The target is ATP synthase subunit delta from the Bacteroidota/Chlorobiota group.

Target sequence: MFFSKVAVKYASTLYSEMGTGEKAKAIYEDVEGILGVFDASDDLCRVIGSPVFRESDKLAILVKIFSGKVDDSLVRFIEFLGIRDRISFTREIFAAFIAVADRETGYKNLELASAFDLGDAEVEKLKKELEDYFKCKLKVKVTTDPALLGGFVAKTDEVIVDASVKNQLEKLRKTFGSAGVSLNKF

Starting binder sequence: GKSYLEEEQEEFEFVKRLVEIIAPRISGKLKELMLKKLGIQKELIDLKEKNKDKEVDPDLMSEIMKIKMRQGEALNEIVEQYKKDNQ

Computed backbone of the complex, before any changes:
């Protein structure tokens, strides 16, 4: 994911001021909540990004939504963005903050496609095993994909582990296809 | 770096642990078939390890291909059982 230089600068500053220390987890969760509100409202995104609305009006909207709902320091940061005429960057800045925080704490995003529906207990056990295998902390997103015919695919931005039955059958087809052995068999 | 065979062994052990974790979510028959397939994979890994410092001759290649045919049969059994369990 690519962020503008403006977003990276403000996100790095926010991280150094609030993203570490005793409050770091609470700030991180509050920023996720802010991004969730943007994700849920096309109208909010449109207003905040539009040059038609005054900076003061955009600021008033964001302060009204988030005051009392997130840590006060985040509201003050939004007000600071207003002073710098950067309200239109609010969503991107907070998204960049999450990316900075994830990188600094060693978290990686992992997409896990499973042929089987998994419960919370299995997901937690799998997350632990995946963290041991990839040697890093993970934020795991789980989906169910019956096309795998069994097994799973674990994917990060750097590595794919494809332990699906579909993949294993395809590998065997390649082994037997060049030798003239029947492929319609497995 | 790790050798191809070392990576294969690590992946095998990882997948085996994951099968045990998902066991409550799959039928007992499907679990049995998945463990059978893992056992065949272990046979292949062990054969490769035993012969890692040798050139592959026709007898070794024949043995490898027989194990790979058994892997394909086991995988087909898994697919059939998976489809039954998800009807």
């Amino acid at each position: 994911m690519f962020f503008s230089k403006v977003a990276v600068k403000y996100a790095s500053t926010l991280y150094s001021e609030m993203g570490t220390g005793e409050k770091a987890k609470a700030i991180y969760e509050d920023v996720e909540g802010i991004l969730g509100v943007f994700d849920a409202s096309d109208d909010l995104c449109r207003v905040i990004g539009s040059p038609v609305f005054r900076e003061s009006d955009k600021l008033a909207i964001l302060v009204k939504i988030f005051s009392g709902k997130v840590d006060d320091s985040l509201v003050r940061f939004i007000e600071f963005l207003g002073i710098r005429d950067r309200i239109s960057f609010t969503r991107e800045i907070f998204a960049a903050f999450i990316a900075v925080a994830d990188r600094e704490t060693g978290y990686k995003n992992l997409e896990l496609a499973s042929a089987f529906d998994l419960g919370d207990a299995e997901v937690e056990k799998l997350k632990k095993e995946l963290e041991d295998y990839f040697k890093c902390k993970l934020k795991v997103k789980v989906t169910t994909d019956p096309a795998l015919l069994g097994g799973f695919v674990a994917k990060t931005d750097e590595v794919i582990v494809d332990a699906s039955v579909k993949n294993q059958l395809e590998k065997l087809r390649k082994t037997f296809g060049s030798a003239g052995v029947s492929l319609n068999k497995f | 770096g790790k050798s191809y065979l070392e990576e294969e062994q690590e992946e095998f052990e990882f997948v085996k642990r994951l099968v045990e974790i998902i066991a409550p979510r799959i039928s007992g028959k499907l679990k049995e078939l998945m463990l059978k397939k893992l056992g065949i994979q272990k046979e292949l890994i062990d054969l490769k390890e035993k012969n890692k410092d040798k050139e592959v001759d026709p007898d070794l290649m024949s043995e490898i291909m027989k194990i790979k045919m058994r892997q394909g049969e086991a995988l087909n059994e898994i697919v059939e059982q998976y489809k039954k369990d998800n009807q």

The structures and binding effects described here may be plausible, but all are computed rather than measured.

## Variant 1

The first replacement is F to N at position 14, in the binder's first helix, where the ring rests against target residues E129, L130 and Y133. The variant ranks far worse than the starting design, which remains the parent sequence. No reliable binding pose emerges, probably because a small polar amide cannot cover this largely hydrophobic patch.

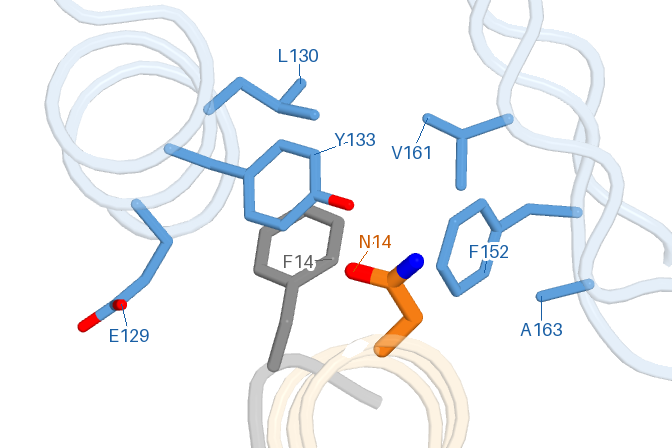
F to N at position 14 is overlaid on the earlier pose, with the old side chain gray, the new one orange and target residues, including E129, L130 and Y133, blue. These views use one predicted model apiece and draw its polar contacts as dashes; some don't hold up in repeat predictions, and the text doesn't count them.

## Variant 2

L to M at position 18 changes a first-helix residue that touches the target's L126 and F152. This variant is predicted to bind more tightly and becomes the parent sequence. Methionine keeps both contacts and adds target L130, suggesting that its longer, flexible chain fits the hydrophobic surface better. Elsewhere, binder M69 gains contact with target F186.

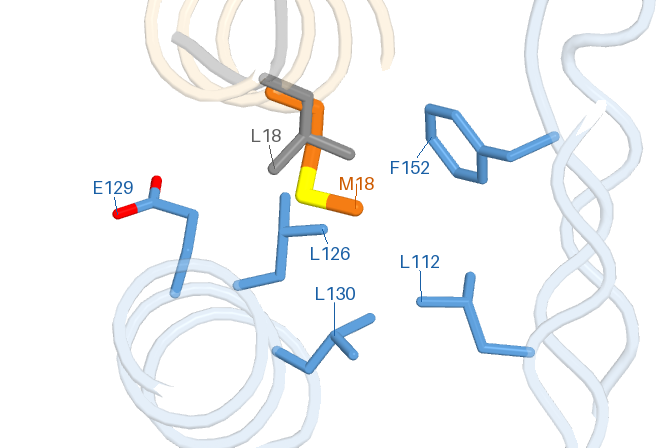
L to M at position 18 is shown with target L126, L130 and F152.

## Variant 3

In the third helix, M to K at position 69 replaces a side chain lying against target F176 and F186. The change is predicted to be harmless but is not kept. Lysine only grazes F176. New contacts may compensate: binder K48 hydrogen-bonds to the backbone of target F186, and binder V56 meets target L183.

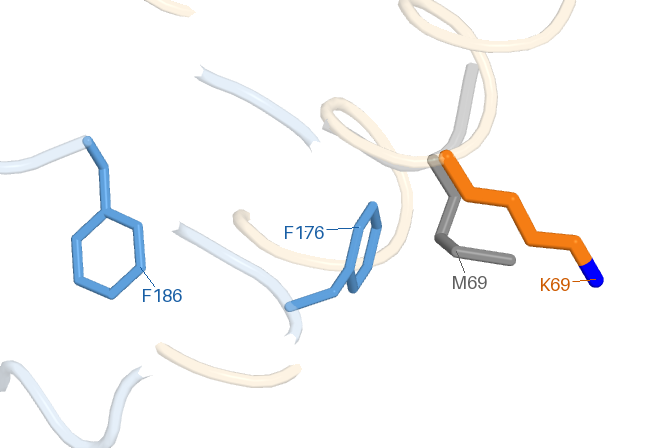
M to K at position 69 appears beside target F176 and F186.

## Variant 4

Two first-helix replacements come together: V to I at position 15 and R to Y at position 17. The valine touches target F152 and A163, while the arginine forms a salt bridge with target E129. The pair ranks far worse and is dropped. The binder cannot be placed reliably, which could reflect crowding by isoleucine, loss of the charge pair, or both.

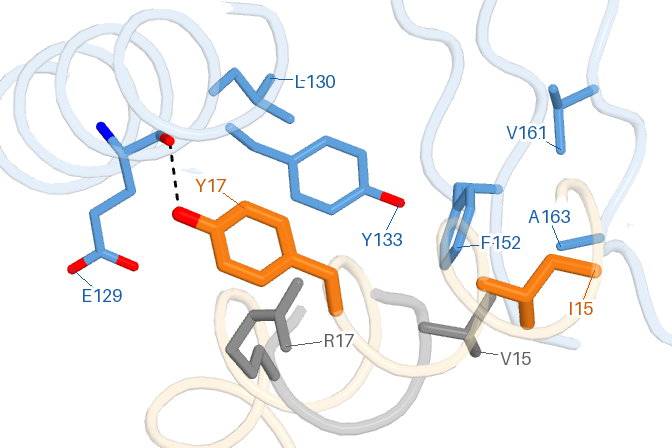
V to I at position 15 and R to Y at position 17 are shown with target E129, F152 and A163.

## Variant 5

This variant combines R to Y at position 25 with K to F at position 68. The first-helix arginine touches target E122 and hydrogen-bonds to the backbone of target D117, and the third-helix lysine meets target L172. Binding is predicted to be much weaker, so the parent sequence stands. With no dependable model of the complex, neither new ring can be singled out.

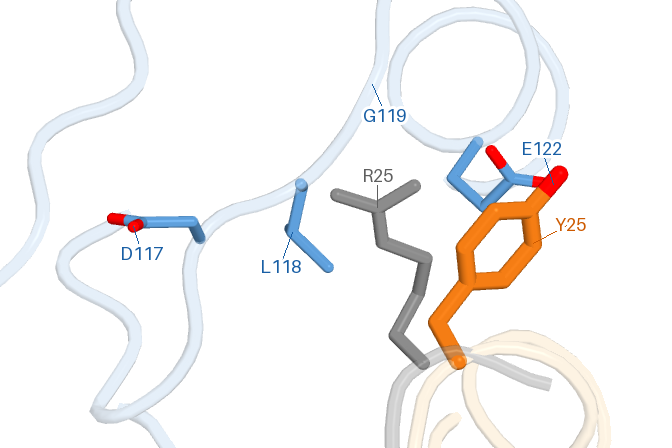
R to Y at position 25 is drawn near target D117, L118 and E122.

## Variant 6

I to F at position 22 alters a first-helix residue nestled against target F116, L118 and L126. The variant ranks worse and is set aside. Phenylalanine retains these neighbors and reaches target F152, but binder M18 loses target L130. The larger ring may gain its contact at the expense of the fit nearby.

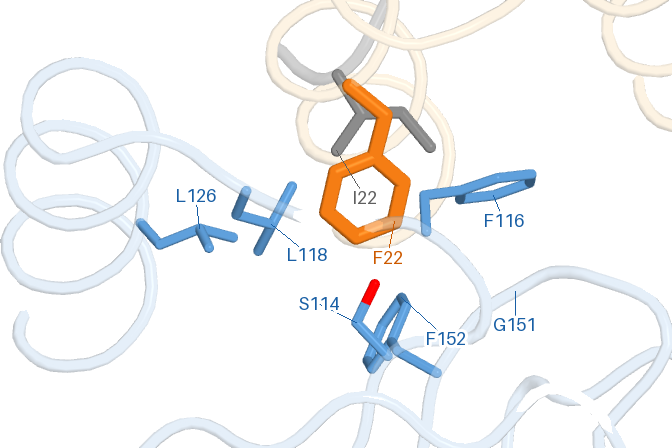
I to F at position 22 sits among target F116, L118, L126 and F152.

## Variant 7

E to A at position 10 accompanies R to Y at position 17, both in the first helix. The glutamate only brushes target Y133, whereas the arginine pairs with target E129. Together they are predicted to be very harmful, and neither is kept. No convincing pose is found. Both variants with tyrosine at position 17 fare badly, which suggests the salt bridge matters, although neither isolates it.

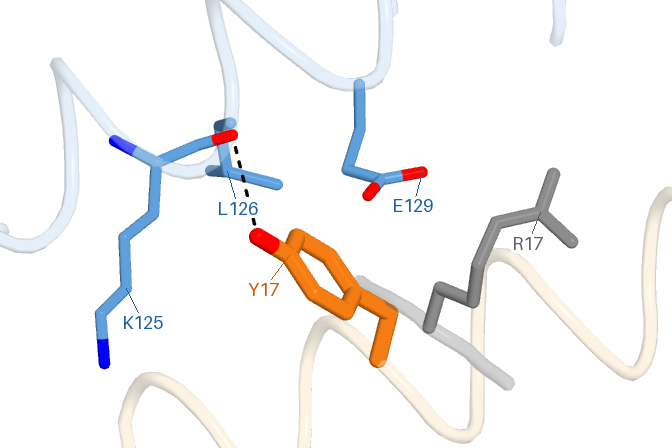
R to Y at position 17 is shown with target K125, L126 and E129.

## Variant 8

M to A at position 65 shortens a third-helix side chain that contacts target T175 and F176. The variant is predicted to bind more weakly and is discarded. Alanine makes only glancing contact with F176, so methionine's nonpolar reach probably matters here.

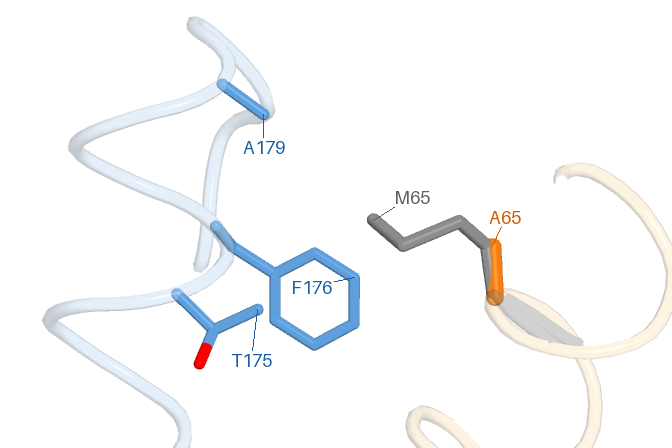
M to A at position 65 appears with target T175, F176 and A179.

## Variant 9

G to A at position 72 adds a methyl group where the third helix lightly touches target L169, L172 and F186. It ranks about the same, leaving the parent sequence unchanged. Alanine skims target L172, F176 and L183, apparently fitting without adding much useful contact.

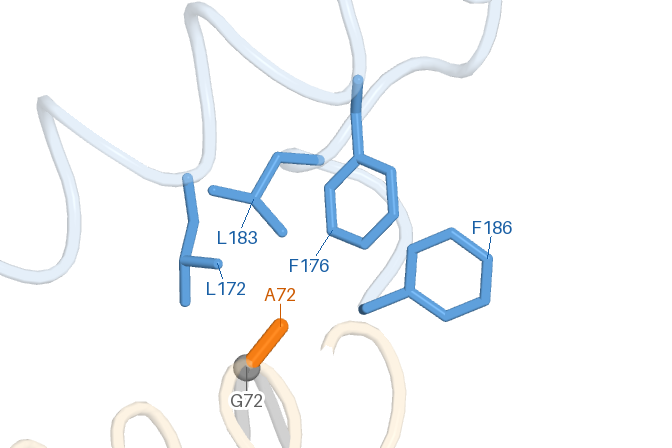
G to A at position 72 is drawn with target L172, F176, L183 and F186.

## Variant 10

The replacement is Y to V at position 82, late in the third helix. Tyrosine lies against target A115, F116 and L149 and hydrogen-bonds to the backbone of A115. Predicted to be harmful, the change is not kept. Valine retains only F116, and binder M34 loses its own contact with that residue. Both the ring's reach and its hydroxyl probably contribute.

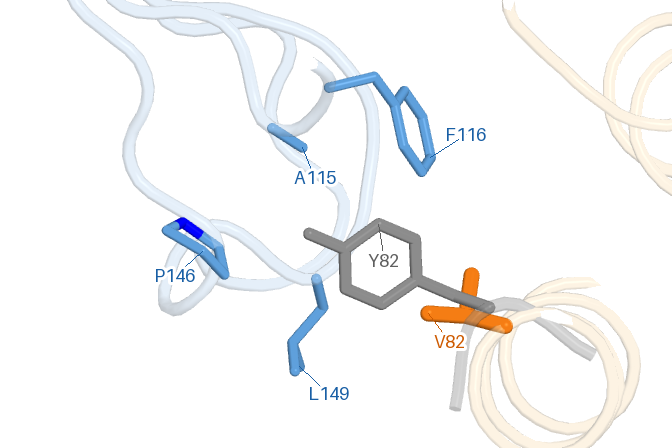
Y to V at position 82 is shown beside target A115, F116 and L149.

## Variant 11

G to I at position 72 puts a branched side chain where glycine just reaches target L169, L172 and F186. This variant ranks far worse and is dropped. It has no trustworthy pose. Since alanine is tolerated, the likely explanation is a gap with room for a methyl group but not for isoleucine.

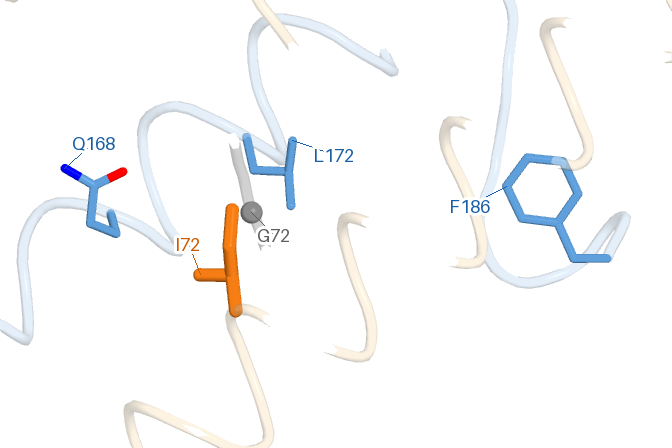
G to I at position 72 appears near target Q168, L172 and F186.

## Variant 12

M to V at position 69 again changes the residue facing target F176 and F186. Predicted binding is essentially unchanged, and the parent sequence keeps methionine. Valine holds on to F176 but loses F186. Taken with the lysine result, this suggests that the position is fairly permissive.

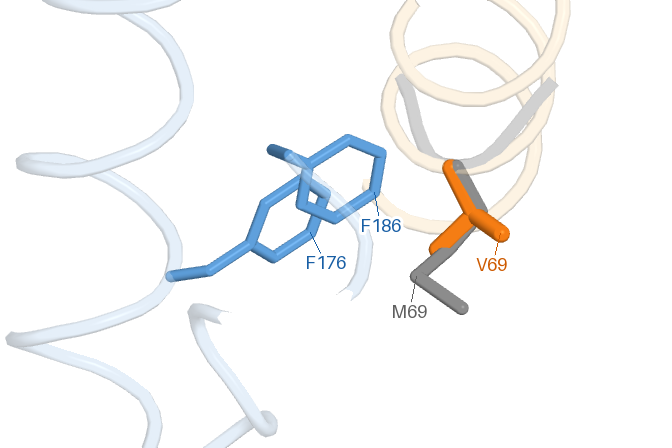
M to V at position 69 is drawn with target F176 and F186.

## Variant 13

The first helix receives E to K at position 11 and R to L at position 25. The glutamate touches target V161, and the arginine meets target E122 and the backbone of target D117. The pair ranks better and enters the parent sequence.

Binder K11 lightly touches target Y133, V161 and D162. Binder L25 gives up the hydrogen bond, keeps target E122 and gains target L118, which binder I22 loses. Leucine may improve hydrophobic contact, and lysine may suit the nearby acidic D162, but their contributions cannot be separated.

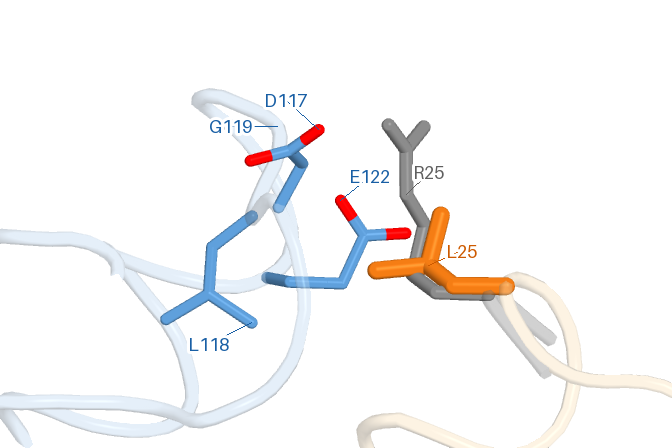
R to L at position 25 is shown with target D117, L118 and E122.

## Variant 14

F to Y at position 14 comes with Y to N at position 82. The phenylalanine contacts target E129, L130, Y133 and F152, while the original tyrosine engages target A115, F116 and L149. The variant is predicted to bind far more weakly and is discarded. Its placement is uncertain. Shortening position 82 was already unfavorable, and a hydroxyl in the hydrophobic patch at position 14 may add a penalty.

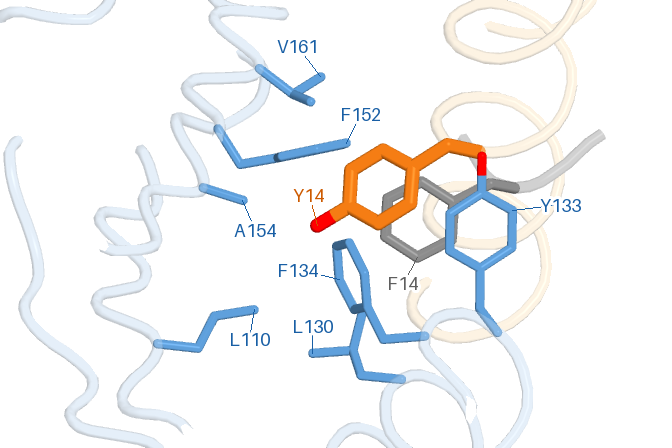
F to Y at position 14 sits among target L130, Y133 and F152.

## Variant 15

F to L at position 14 exchanges the ring touching target E129, L130, Y133 and F152 for a smaller aliphatic group. The replacement is predicted to be helpful and joins the parent sequence. Leucine keeps all but F152, which binder I22 now reaches, and binder V15 gains target A163. A compact hydrophobic residue may let the helix settle more snugly.

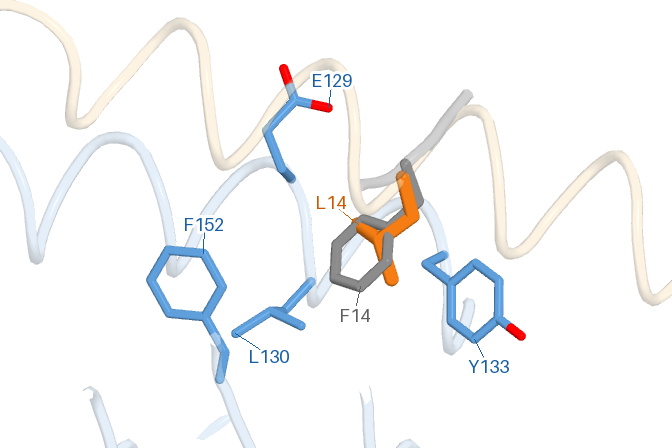
F to L at position 14 appears with target E129, L130, Y133 and F152.

## Variant 16

V to A at position 79 trims a third-helix residue resting on target L149. This is predicted to be harmless, though it is not carried forward. Alanine still touches L149, while binder I78 and Y82 gain contact with target V165 and P146, respectively, perhaps offsetting the lost bulk.

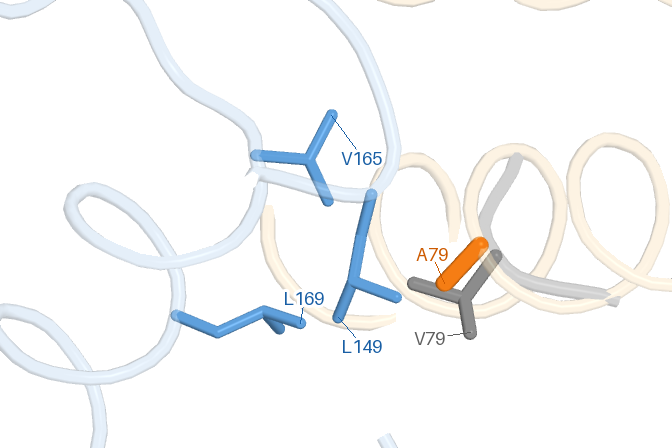
V to A at position 79 is drawn near target L149, V165 and L169.

## Variant 17

L to N at position 14 replaces the leucine that meets target E129, L130 and Y133. The variant ranks far worse, so leucine stays. The prediction settles on no reliable arrangement. Because the two side chains are similar in size, the result points to a need for nonpolar character.

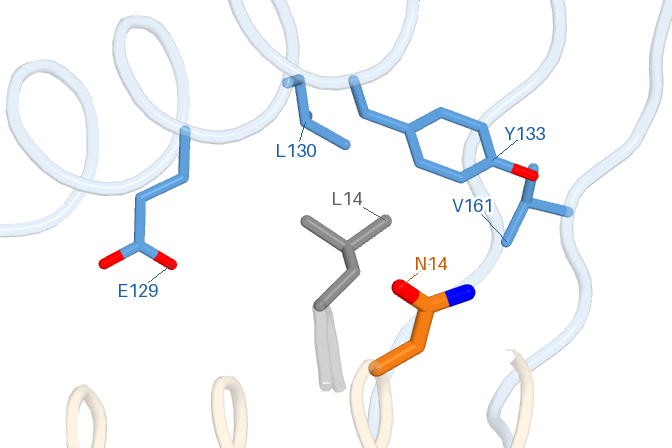
L to N at position 14 is shown beside target E129, L130 and Y133.

## Variant 18

I to V at position 78 shortens a third-helix residue in light contact with target L149 and V165. The ranking hardly moves, and the parent sequence is retained. Valine brushes the same residues, consistent with a peripheral role. Binder K11 gains a hydrogen bond to the backbone of target D162, without evident benefit.

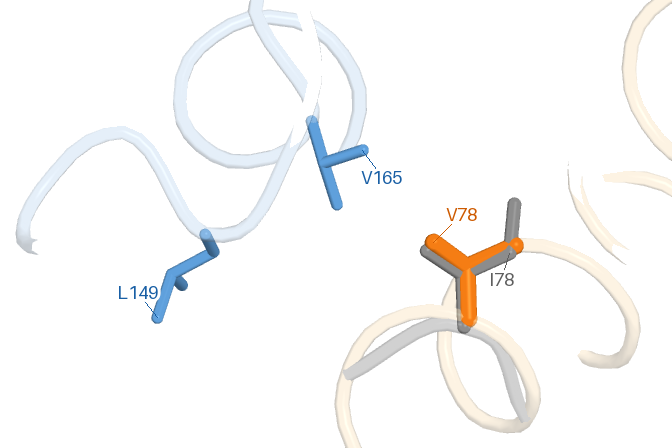
I to V at position 78 appears with target L149 and V165.

## The final design and what the target favors

The best design is variant 15, which ranks far better than the start and has a confidently predicted interface. It carries E to K at position 11, F to L at position 14, L to M at position 18 and R to L at position 25.

Final binder sequence: GKSYLEEEQEKFELVKRMVEIIAPLISGKLKELMLKKLGIQKELIDLKEKNKDKEVDPDLMSEIMKIKMRQGEALNEIVEQYKKDNQ

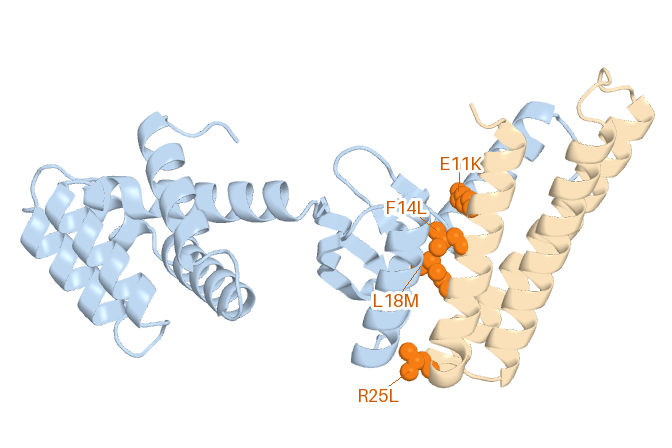
The final complex shows the target in pale blue and the binder in pale orange, with side chains that differ from the start as orange spheres.

The predictions favor a first helix that presents aliphatic side chains to the target's surface around F116, L118, L126, L130, Y133 and F152. On the binder, that means leucine at position 14, methionine at 18 and isoleucine at 22. Phenylalanine does less well at 14 and 22, and polar asparagine at 14 is strongly disfavored. Binder K11 and L25 are favored as a pair. Binder R17 appears worth keeping for its salt bridge to target E129, though the evidence comes only from double replacements.

In the binder's third helix, the predictions favor a long nonpolar side chain at position 65 to reach target T175 and F176, glycine or alanine at 72, and tyrosine at 82 to engage target A115, F116 and L149. Binder positions 69, 78 and 79 tolerate the replacements tried. The changes to avoid in this helix are added bulk beyond alanine at 72 and shortened side chains at 65 or 82.